Target, repeat 2 of the bacteriophage lambda side tail fibre protein Stf: MAALSDYAEKLLLDWAMTTGSATRPTSWHVALYTAAPSDSGGGTEVSTGGYSRQSVTFGAASSPGGTTSNTNAVSFTASGANYGTVTHIGIFDNSTGGNLLWQGALTASKTVNDGDTLEFSIGNIDLTLA

Starting antibody Fv: VH: EVQLVQSGAEVKKPGESLKISCKGSGYTFTGYNIGWVRQMPGKGLEWMGIILPRKSNIRYSPSFQGQVTISADKSITTAYLQWSSLKASDTAMYYCARLEFGYGAAYGYWGQGTLVTVSS VL: DIVMTQTPLSSPVTLGQPASISCRSSQSLVGFGGSNRLSWLQQRPGQPPRLLIYKGSNRFSGVPDRFSGSGAGTDFTLKISRVEAEDVGVYYCMQNLESPGTFGGGTKVEIK

Predicted starting complex, target first:
């Protein structure tokens, strides 16, 4: 189940429902986790195996439905060490640091050993606001 | 209304080059991926590859990698499929289709097809 | 590659009677977020494919309600409740989970 972060919820409400300024994200990056992030962040992001967050973009949202998905394949390859067992992803507005926008559990955990590739095919990361 | 209009039928000889087109209209062209699908005479459908025109991000099926070139010109909202040297085995119907990111990555809109015939 | 297997290869049907087409995948088509990444396409004679069903069970815009999709994971079914003359054609399932996208071999629906 995927969910907006506390940061993203505030951002969207400020933008949609108030006269306050809200800065839209300009880039999106998938992060891998071996222990769940909370809506405020945290969890255990992968930090081994040459890991870095990978860039993603999203396509036009459906109406009705409010669903979008990734326009590009997102691939992670472990090198020099294992990532471990990936259970969750997060979507950030920056390749390092930044703000968590969205997080969710994988349908099944994935163990990523040295030399393995974990890939999210085009359209696989399906995000819905209901 | 969303439309994908493909270029007309082609009759070619082996060794000739060819570039066929798929013009999108009625939507924001750079917001959607365009895929290419081959249908050989009397056969089923084969996915060839896909392009996101905004960034010219291209992904090919392994069976077609190096066999064709997919491209797009966003200024005229057109995607292309191109061969540098046609073979008789390239004889087929070729479809373009728009990927629906909000609909489970299904292909929701299809061009009318371009029949390519390659014979000596 | 995910292998998609359709049965039957041919489905001759009397007008007004139901038709049922089966599709099986070599692995689960459940994607991130829990949706089934399977679509059904119709190809009438001499025409391009047309999307009927997405995410296993949702009708696409403009598709008559006599078409319905069901199933999950690896086993999916397309049903036509009352076949009309315009429903003649070849029906394909397609997995939308992984690159390269793959299609079933097709099921020809025809009037007997």
């Amino acid at each position: 189940m995927a969910a907006l972060s506390d940061y993203a919820e505030k951002l969207l409400l400020d933008w949609a429902m108030t006269t306050g300024s809200a800065t839209r994200p300009t880039s999106w990056h998938v992060a891998l986790y071996t222990a769940a992030p909370s809506d405020s962040g945290g969890g255990t992001e992968v930090s081994t195996g040459g890991y870095s967050r990978q860039s993603v973009t999203f396509g036009a949202a459906s109406s009705p439905g409010g669903t979008t998905s990734n326009t590009n394949a997102v691939s992670f390859t472990a090198s020099g060490a294992n990532y471990g067992t990936v259970t969750h992803i997060g979507i950030f507005d920056n390749s390092t640091g930044g703000n968590l926008l969205w997080q969710g559990a994988l349908t099944a955990s994935k163990t990523v050993n040295d030399g393995d590739t974990l890939e999210f095919s085009i359209g696989n990361i399906d995000l819905t606001l209901a | 209304e969303v439309q994908l209009v493909q270029s007309g039928a082609e009759v070619k000889k082996p060794g000739e080059s060819l570039k066929i087109s798929c013009k999108g209209s009625g939507y924001t062209f750079t917001g959607y991926n365009i895929g290419w699908v081959r249908q050989m005479p009397g056969k089923g459908l084969e996915w060839m590859g896909i392009i996101l025109p905004r960034k010219s991000n291209i992904r090919y099926s392994p069976s077609f990698q190096g066999q064709v070139t997919i491209s797009a010109d966003k200024s005229i909202t057109t995607a292309y499929l191109q061969w540098s040297s046609l073979k008789a085995s390239d004889t087929a119907m070729y479809y373009c289709a728009r990927l629906e990111f909000g609909y489970g990555a299904a292909y929701g809109y299809w061009g009318q097809g371009t029949l390519v015939t390659v014979s000596s | 590659d995910i292998v998609m297997t359709q049965t039957p290869l041919s489905s001759p049907v009397t007008l007004g009677q139901p038709a049922s087409i089966s599709c099986r995948s070599s692995q689960s088509l459940v994607g991130f977020g829990g949706s089934n990444r399977l679509s059904w396409l119709q190809q009438r004679p001499g025409q391009p494919p047309r999307l009927l069903i997405y995410k296993g069970s949702n009708r696409f815009s403009g598709v008559p309600d006599r078409f319905s999709g069901s199933g999950a994971g690896t086993d999916f079914t397309l049903k036509i409740s009352r076949v009309e003359a315009e429903d003649v054609g070849v029906y394909y399932c397609m997995q939308n989970l992984e690159s390269p996208g793959t299609f079933g071999g097709g099921t020809k629906v025809e009037i007997k």

The site spans strands and loops, mainly in target stretches Thr57 to Ala73, Trp102 to Thr107 and Glu119 to Asp126. Antibody residues carry H: or L: for heavy or light and are numbered sequentially along each chain; unprefixed residues are the target's. All structures and binding outcomes here are computed, not measured. Each mutant is built on and compared with the best design so far, the incumbent.

Q: In CDR-L1, L:Phe32 rests against Ala2, Ile89, Gly104, Leu106 and Ile125. What does L:Phe32 to Lys do?

A: The mutant is expected to be a weaker binder. It yields no reliable bound structure, but a charge probably suits this greasy patch poorly.

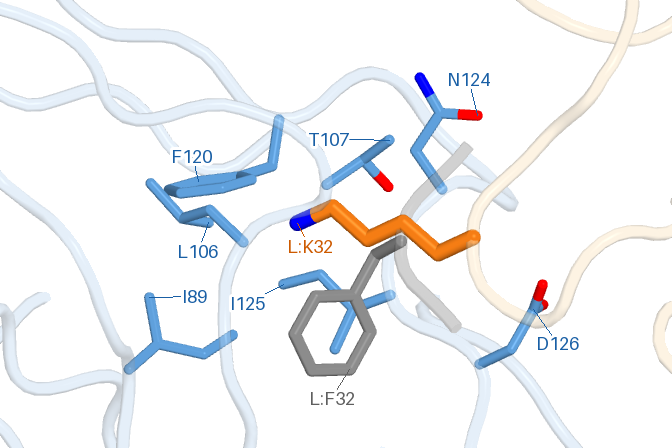
L:Phe32 to Lys near Ile89, Leu106 and Ile125, with the old side chain gray, the new one orange and target residues blue. Each close-up shows one of several predicted models, with close polar atoms joined by dashes; the description keeps to bonds found in a majority of the models.

Q: L:Leu97 in CDR-L3 only grazes Ser121 and Asn124. How does L:Leu97 to Phe fare?

A: It is level with the incumbent by the score. The ring lies against Asn124, while L:Arg37 loses its hydrogen bond to that residue's backbone, perhaps an even trade.

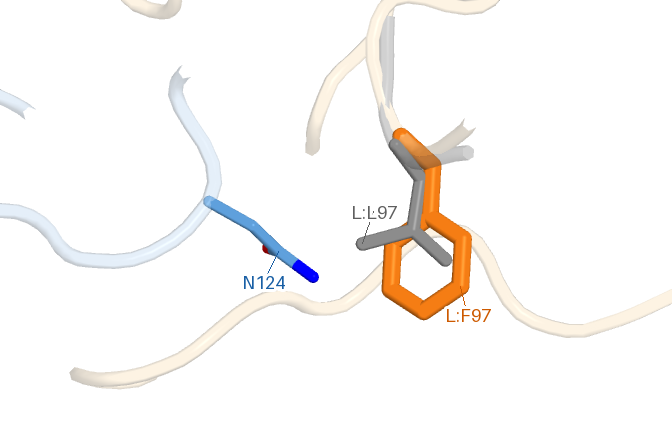
L:Leu97 to Phe beside Asn124.

Q: Back at the patch around Leu106 and Ile125, what about L:Phe32 to Ile?

A: Predicted binding hardly moves. Isoleucine contacts Ile89, Trp102, Leu106, Phe120 and Ile125, and forms backbone hydrogen bonds with Asn124 and Asp126. Hydrophobicity seems to matter more here than aromaticity. As with any tie, the incumbent stays.

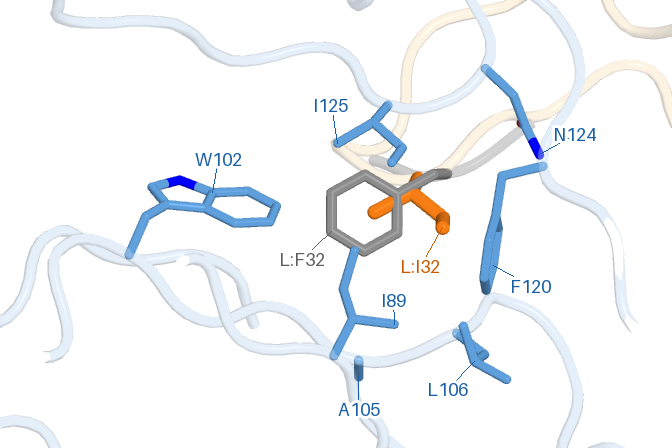
L:Phe32 to Ile among Ile89, Trp102, Leu106, Phe120 and Ile125.

Q: H:Gly102 in CDR-H3 brushes Ser62, Thr67 and Ala60. What follows from H:Gly102 to Thr?

A: This one is inferior by the score and cannot be placed confidently on the target. A branched side chain may crowd the site or restrict the loop's shape.

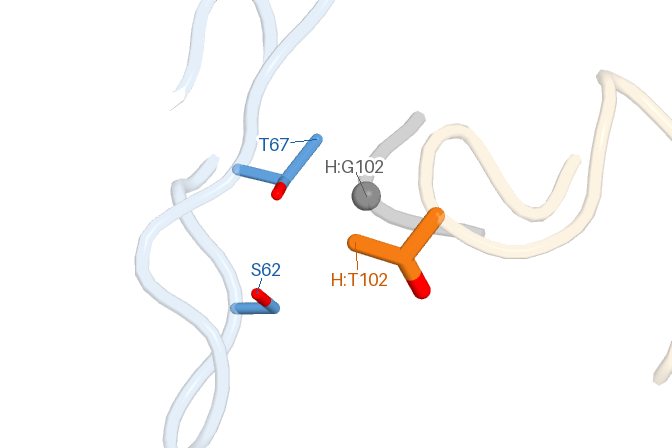
H:Gly102 to Thr near Ser62 and Thr67.

Q: The backbone of L:Ser99, in CDR-L3, hydrogen-bonds to Ser121. How does L:Ser99 to Leu compare?

A: Weaker binding is expected. With no trustworthy complex to inspect, one guess is that a bulky, nonpolar group fits this polar spot badly.

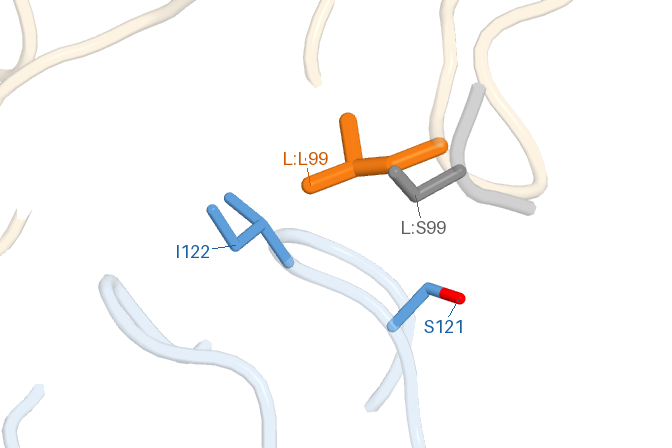
L:Ser99 to Leu near Ser121 and Ile122.

Q: What happens with H:Gly102 to Lys, at the glycine that skims Ser62 and Thr67?

A: It is inferior by the score, with no dependable binding geometry. Two quite different side chains have now lost to glycine, suggesting a need for its small size or flexibility.

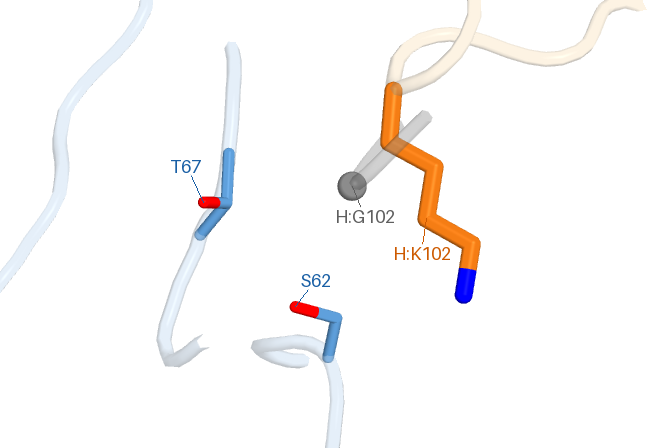
H:Gly102 to Lys near Ser62 and Thr67.

Q: Next door, H:Phe101 sits against Gly59, Asn70 and Thr71, its backbone hydrogen-bonded to Ser69. What does H:Phe101 to His do?

A: The mutant is expected to be a far stronger binder and becomes the incumbent. Histidine still touches Gly59 and Thr71 and adds a hydrogen bond to the Ala60 backbone. H:Tyr32 leaves Ala60, while H:Asn33, H:Ile50 and H:Leu99 close in on Ile122. In this background, the new bond and the repacking may both help.

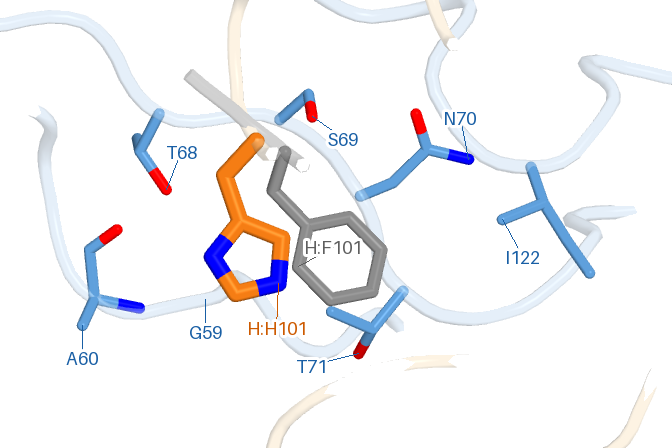
H:Phe101 to His with Gly59, Ala60, Thr71 and Ile122.

Q: In CDR-H2, H:Leu52 contacts Thr71 and H:Lys55 just reaches Thr57. What if H:Leu52 to Tyr and H:Lys55 to Asp are combined with H:His101 to Leu, replacing the histidine bonded to Ala60?

A: The trio is superior by the score, and all three carry forward. H:Tyr52 and H:Asp55 keep their predecessors' contacts. H:Leu101 lies against Gly59, Thr68 and Thr71, while Ala60 now meets H:Tyr32 and the H:Gly31 backbone. H:Asn33 shifts its packing from Ile122 to Thr71, H:Leu99 leaves Ile122, and L:Phe32 leaves Ala2. No single substitution can take the credit.

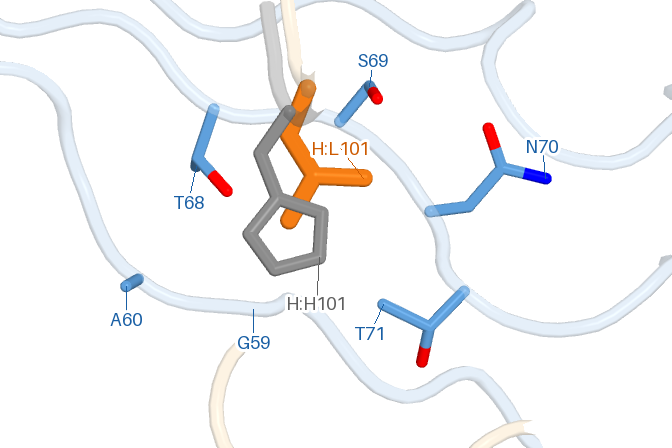
H:His101 to Leu with Gly59, Ala60, Thr68 and Thr71.

Q: With leucine over Gly59, Thr68 and Thr71, what is the effect of H:Leu101 to Phe?

A: Expected binding is about the same, so leucine stays. The ring keeps those contacts and adds Ser69, but H:Gly102 loses a backbone hydrogen bond to Ser69 and L:Lys55 its salt bridge to Asp126. Since phenylalanine trailed histidine badly earlier, this position's preference may depend on its surroundings.

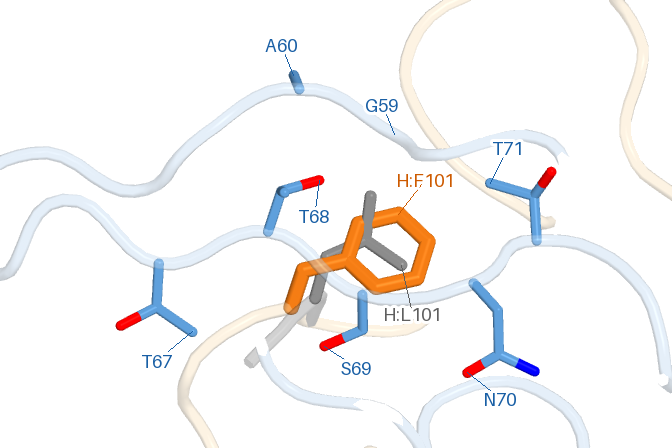
H:Leu101 to Phe with Gly59, Thr68, Ser69 and Thr71.

Q: H:Arg59 in CDR-H2 forms a salt bridge with Glu119. How does H:Arg59 to Val turn out?

A: By the score it is a tie, and arginine remains. Valine leans on Ile122, a hydrophobic contact that may offset the missing charge pair.

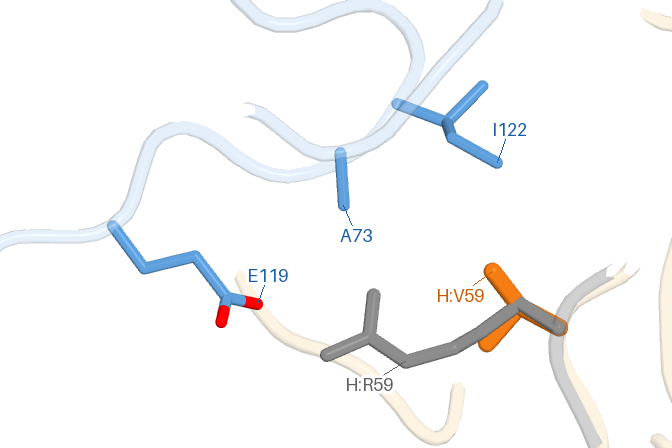
H:Arg59 to Val near Ala73, Glu119 and Ile122.

Q: H:Asn33 in CDR-H1 touches Thr71 and hydrogen-bonds to its backbone. What about H:Asn33 to Leu?

A: A far weaker binder is expected. Leucine contacts Thr71 and Ile122, but its side chain cannot hydrogen-bond. H:Ile50 loses Ile122 and H:Leu101 loses Gly59 and Thr68, though L:Phe32 gains a backbone bond to Asn124. The asparagine probably holds the heavy chain in register.

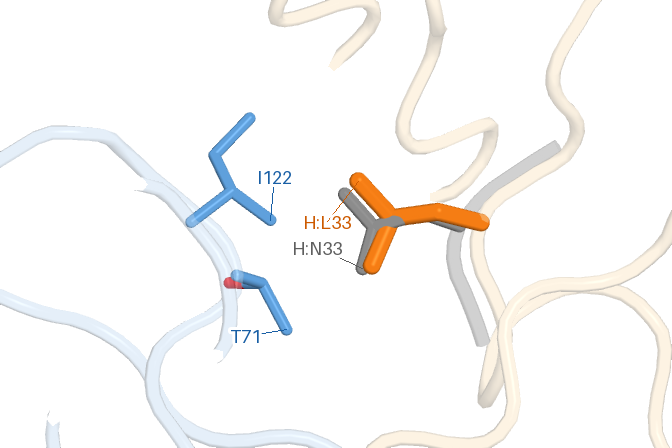
H:Asn33 to Leu beside Thr71 and Ile122.

Q: H:Asn33 and H:Tyr52 both meet Thr71, and H:Ala105 in CDR-H3 rests on Gly123. What comes of combining H:Asn33 to Leu, H:Tyr52 to Leu and H:Ala105 to Gly?

A: The result is far inferior by the score. Both leucines touch Thr71, while the glycine makes no lasting contact. H:Ile50 again loses Ile122, and L:Arg37 and L:Leu97 lose hydrogen bonds to Asn124. Removing the asparagine could suffice to explain this, leaving the other two effects unclear.

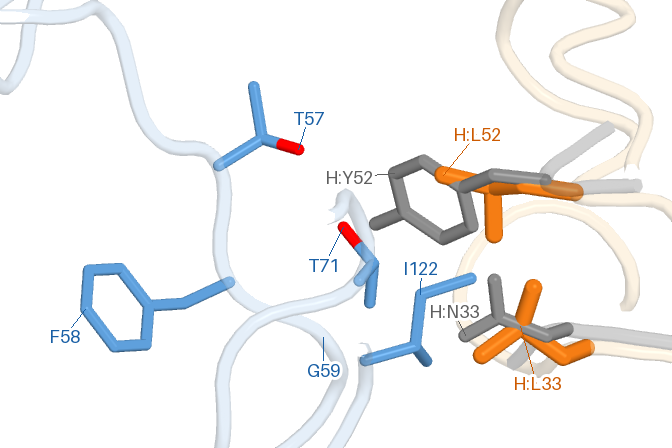
H:Asn33 to Leu and H:Tyr52 to Leu near Gly59, Thr71 and Ile122.

Q: In CDR-L1, the backbone of L:Gly33 hydrogen-bonds to Thr107. How does L:Gly33 to Gln fare?

A: It is expected to be a stronger binder and takes over as incumbent. Glutamine lies along Asp126 and hydrogen-bonds to its backbone. L:Phe32 gains contact with Phe120 and backbone bonds to Thr107, which L:Gly31 releases. The loop plausibly benefits from gripping both target segments.

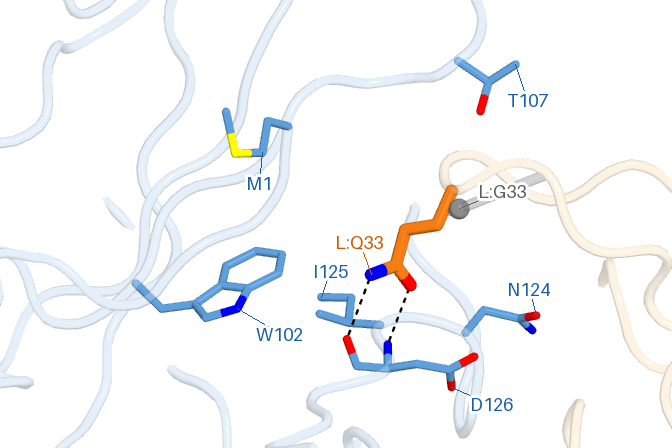
L:Gly33 to Gln with Trp102, Thr107 and Asp126.

Q: L:Ser99 now makes only glancing contact with Ser121. What does L:Ser99 to Asn do?

A: The score is essentially unchanged, and serine is kept. Asparagine merely brushes Ser121 and Ile122. Given the earlier leucine result, small polar residues seem the better fit.

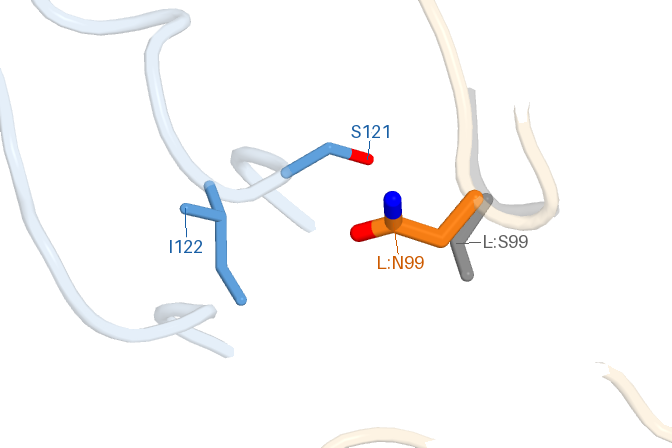
L:Ser99 to Asn near Ser121 and Ile122.

Q: H:Tyr103 in CDR-H3 skims Ser62, Pro64 and Thr67. In CDR-L1, L:Gln33 holds Asp126, while L:Arg37 hydrogen-bonds to Gly123 and Asn124 and pairs with the charge of Asp126. What happens with H:Tyr103 to Leu, L:Gln33 to Gly and L:Arg37 to Lys together?

A: The mutant is inferior by the score. Leucine finds no stable contact, and glycine only grazes Thr107. Lysine keeps the salt bridge and the Gly123 bond but not the Asn124 bond. Among other shifts, H:Leu101 trades Thr68 and Thr71 for Ser69. Losing the glutamine probably contributes, since it helped alone, but the other two effects cannot be separated.

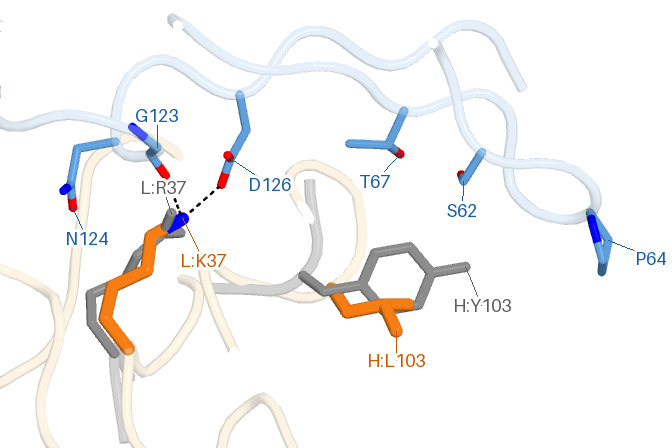
L:Arg37 to Lys and H:Tyr103 to Leu with Ser62, Pro64, Thr67, Gly123, Asn124 and Asp126.

The best design overall carries H:Leu52 to Tyr, H:Lys55 to Asp, H:Phe101 to Leu and L:Gly33 to Gln. Its interface is confidently modelled, and it is expected to be a far stronger binder than the start.

Final sequence: VH: EVQLVQSGAEVKKPGESLKISCKGSGYTFTGYNIGWVRQMPGKGLEWMGIIYPRDSNIRYSPSFQGQVTISADKSITTAYLQWSSLKASDTAMYYCARLELGYGAAYGYWGQGTLVTVSS VL: DIVMTQTPLSSPVTLGQPASISCRSSQSLVGFQGSNRLSWLQQRPGQPPRLLIYKGSNRFSGVPDRFSGSGAGTDFTLKISRVEAEDVGVYYCMQNLESPGTFGGGTKVEIK

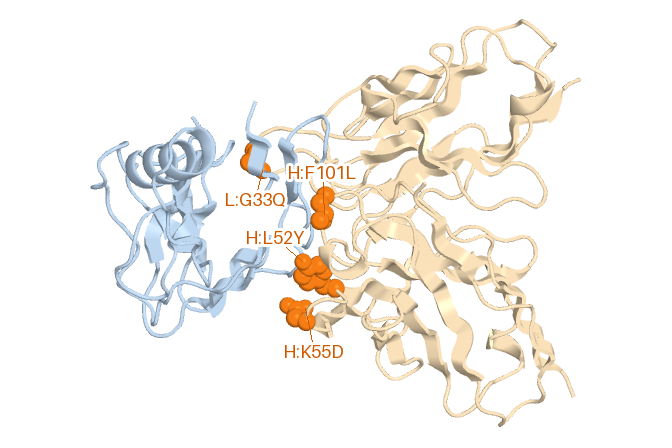
The final complex, with the target pale blue, the antibody pale orange and the changed side chains as orange spheres.

For this target, the predictions favor hydrogen bonds to its exposed backbone, supported by hydrophobic packing. On the heavy chain, that means H:Asn33 bonding to Thr71, H:Ile50 against Ile122, and tiny H:Gly102 beside Ser69. H:101 should cover Gly59 and Thr71: histidine does well in the starting background, while leucine and phenylalanine do about equally well alongside H:Tyr52 and H:Asp55. The H:Arg59 salt bridge appears replaceable.

On the light chain, they favor hydrophobic Phe or Ile at L:32, a glutamine at L:33 reaching the Asp126 backbone, and small, polar Ser or Asn at L:99. L:Arg37 and L:Lys55 supply positive charge near Asp126, though neither is tested alone. The predicted choices to avoid are lysine on the hydrophobic patch, leucine at L:99, added bulk at H:102 and, above all, leucine in place of H:Asn33.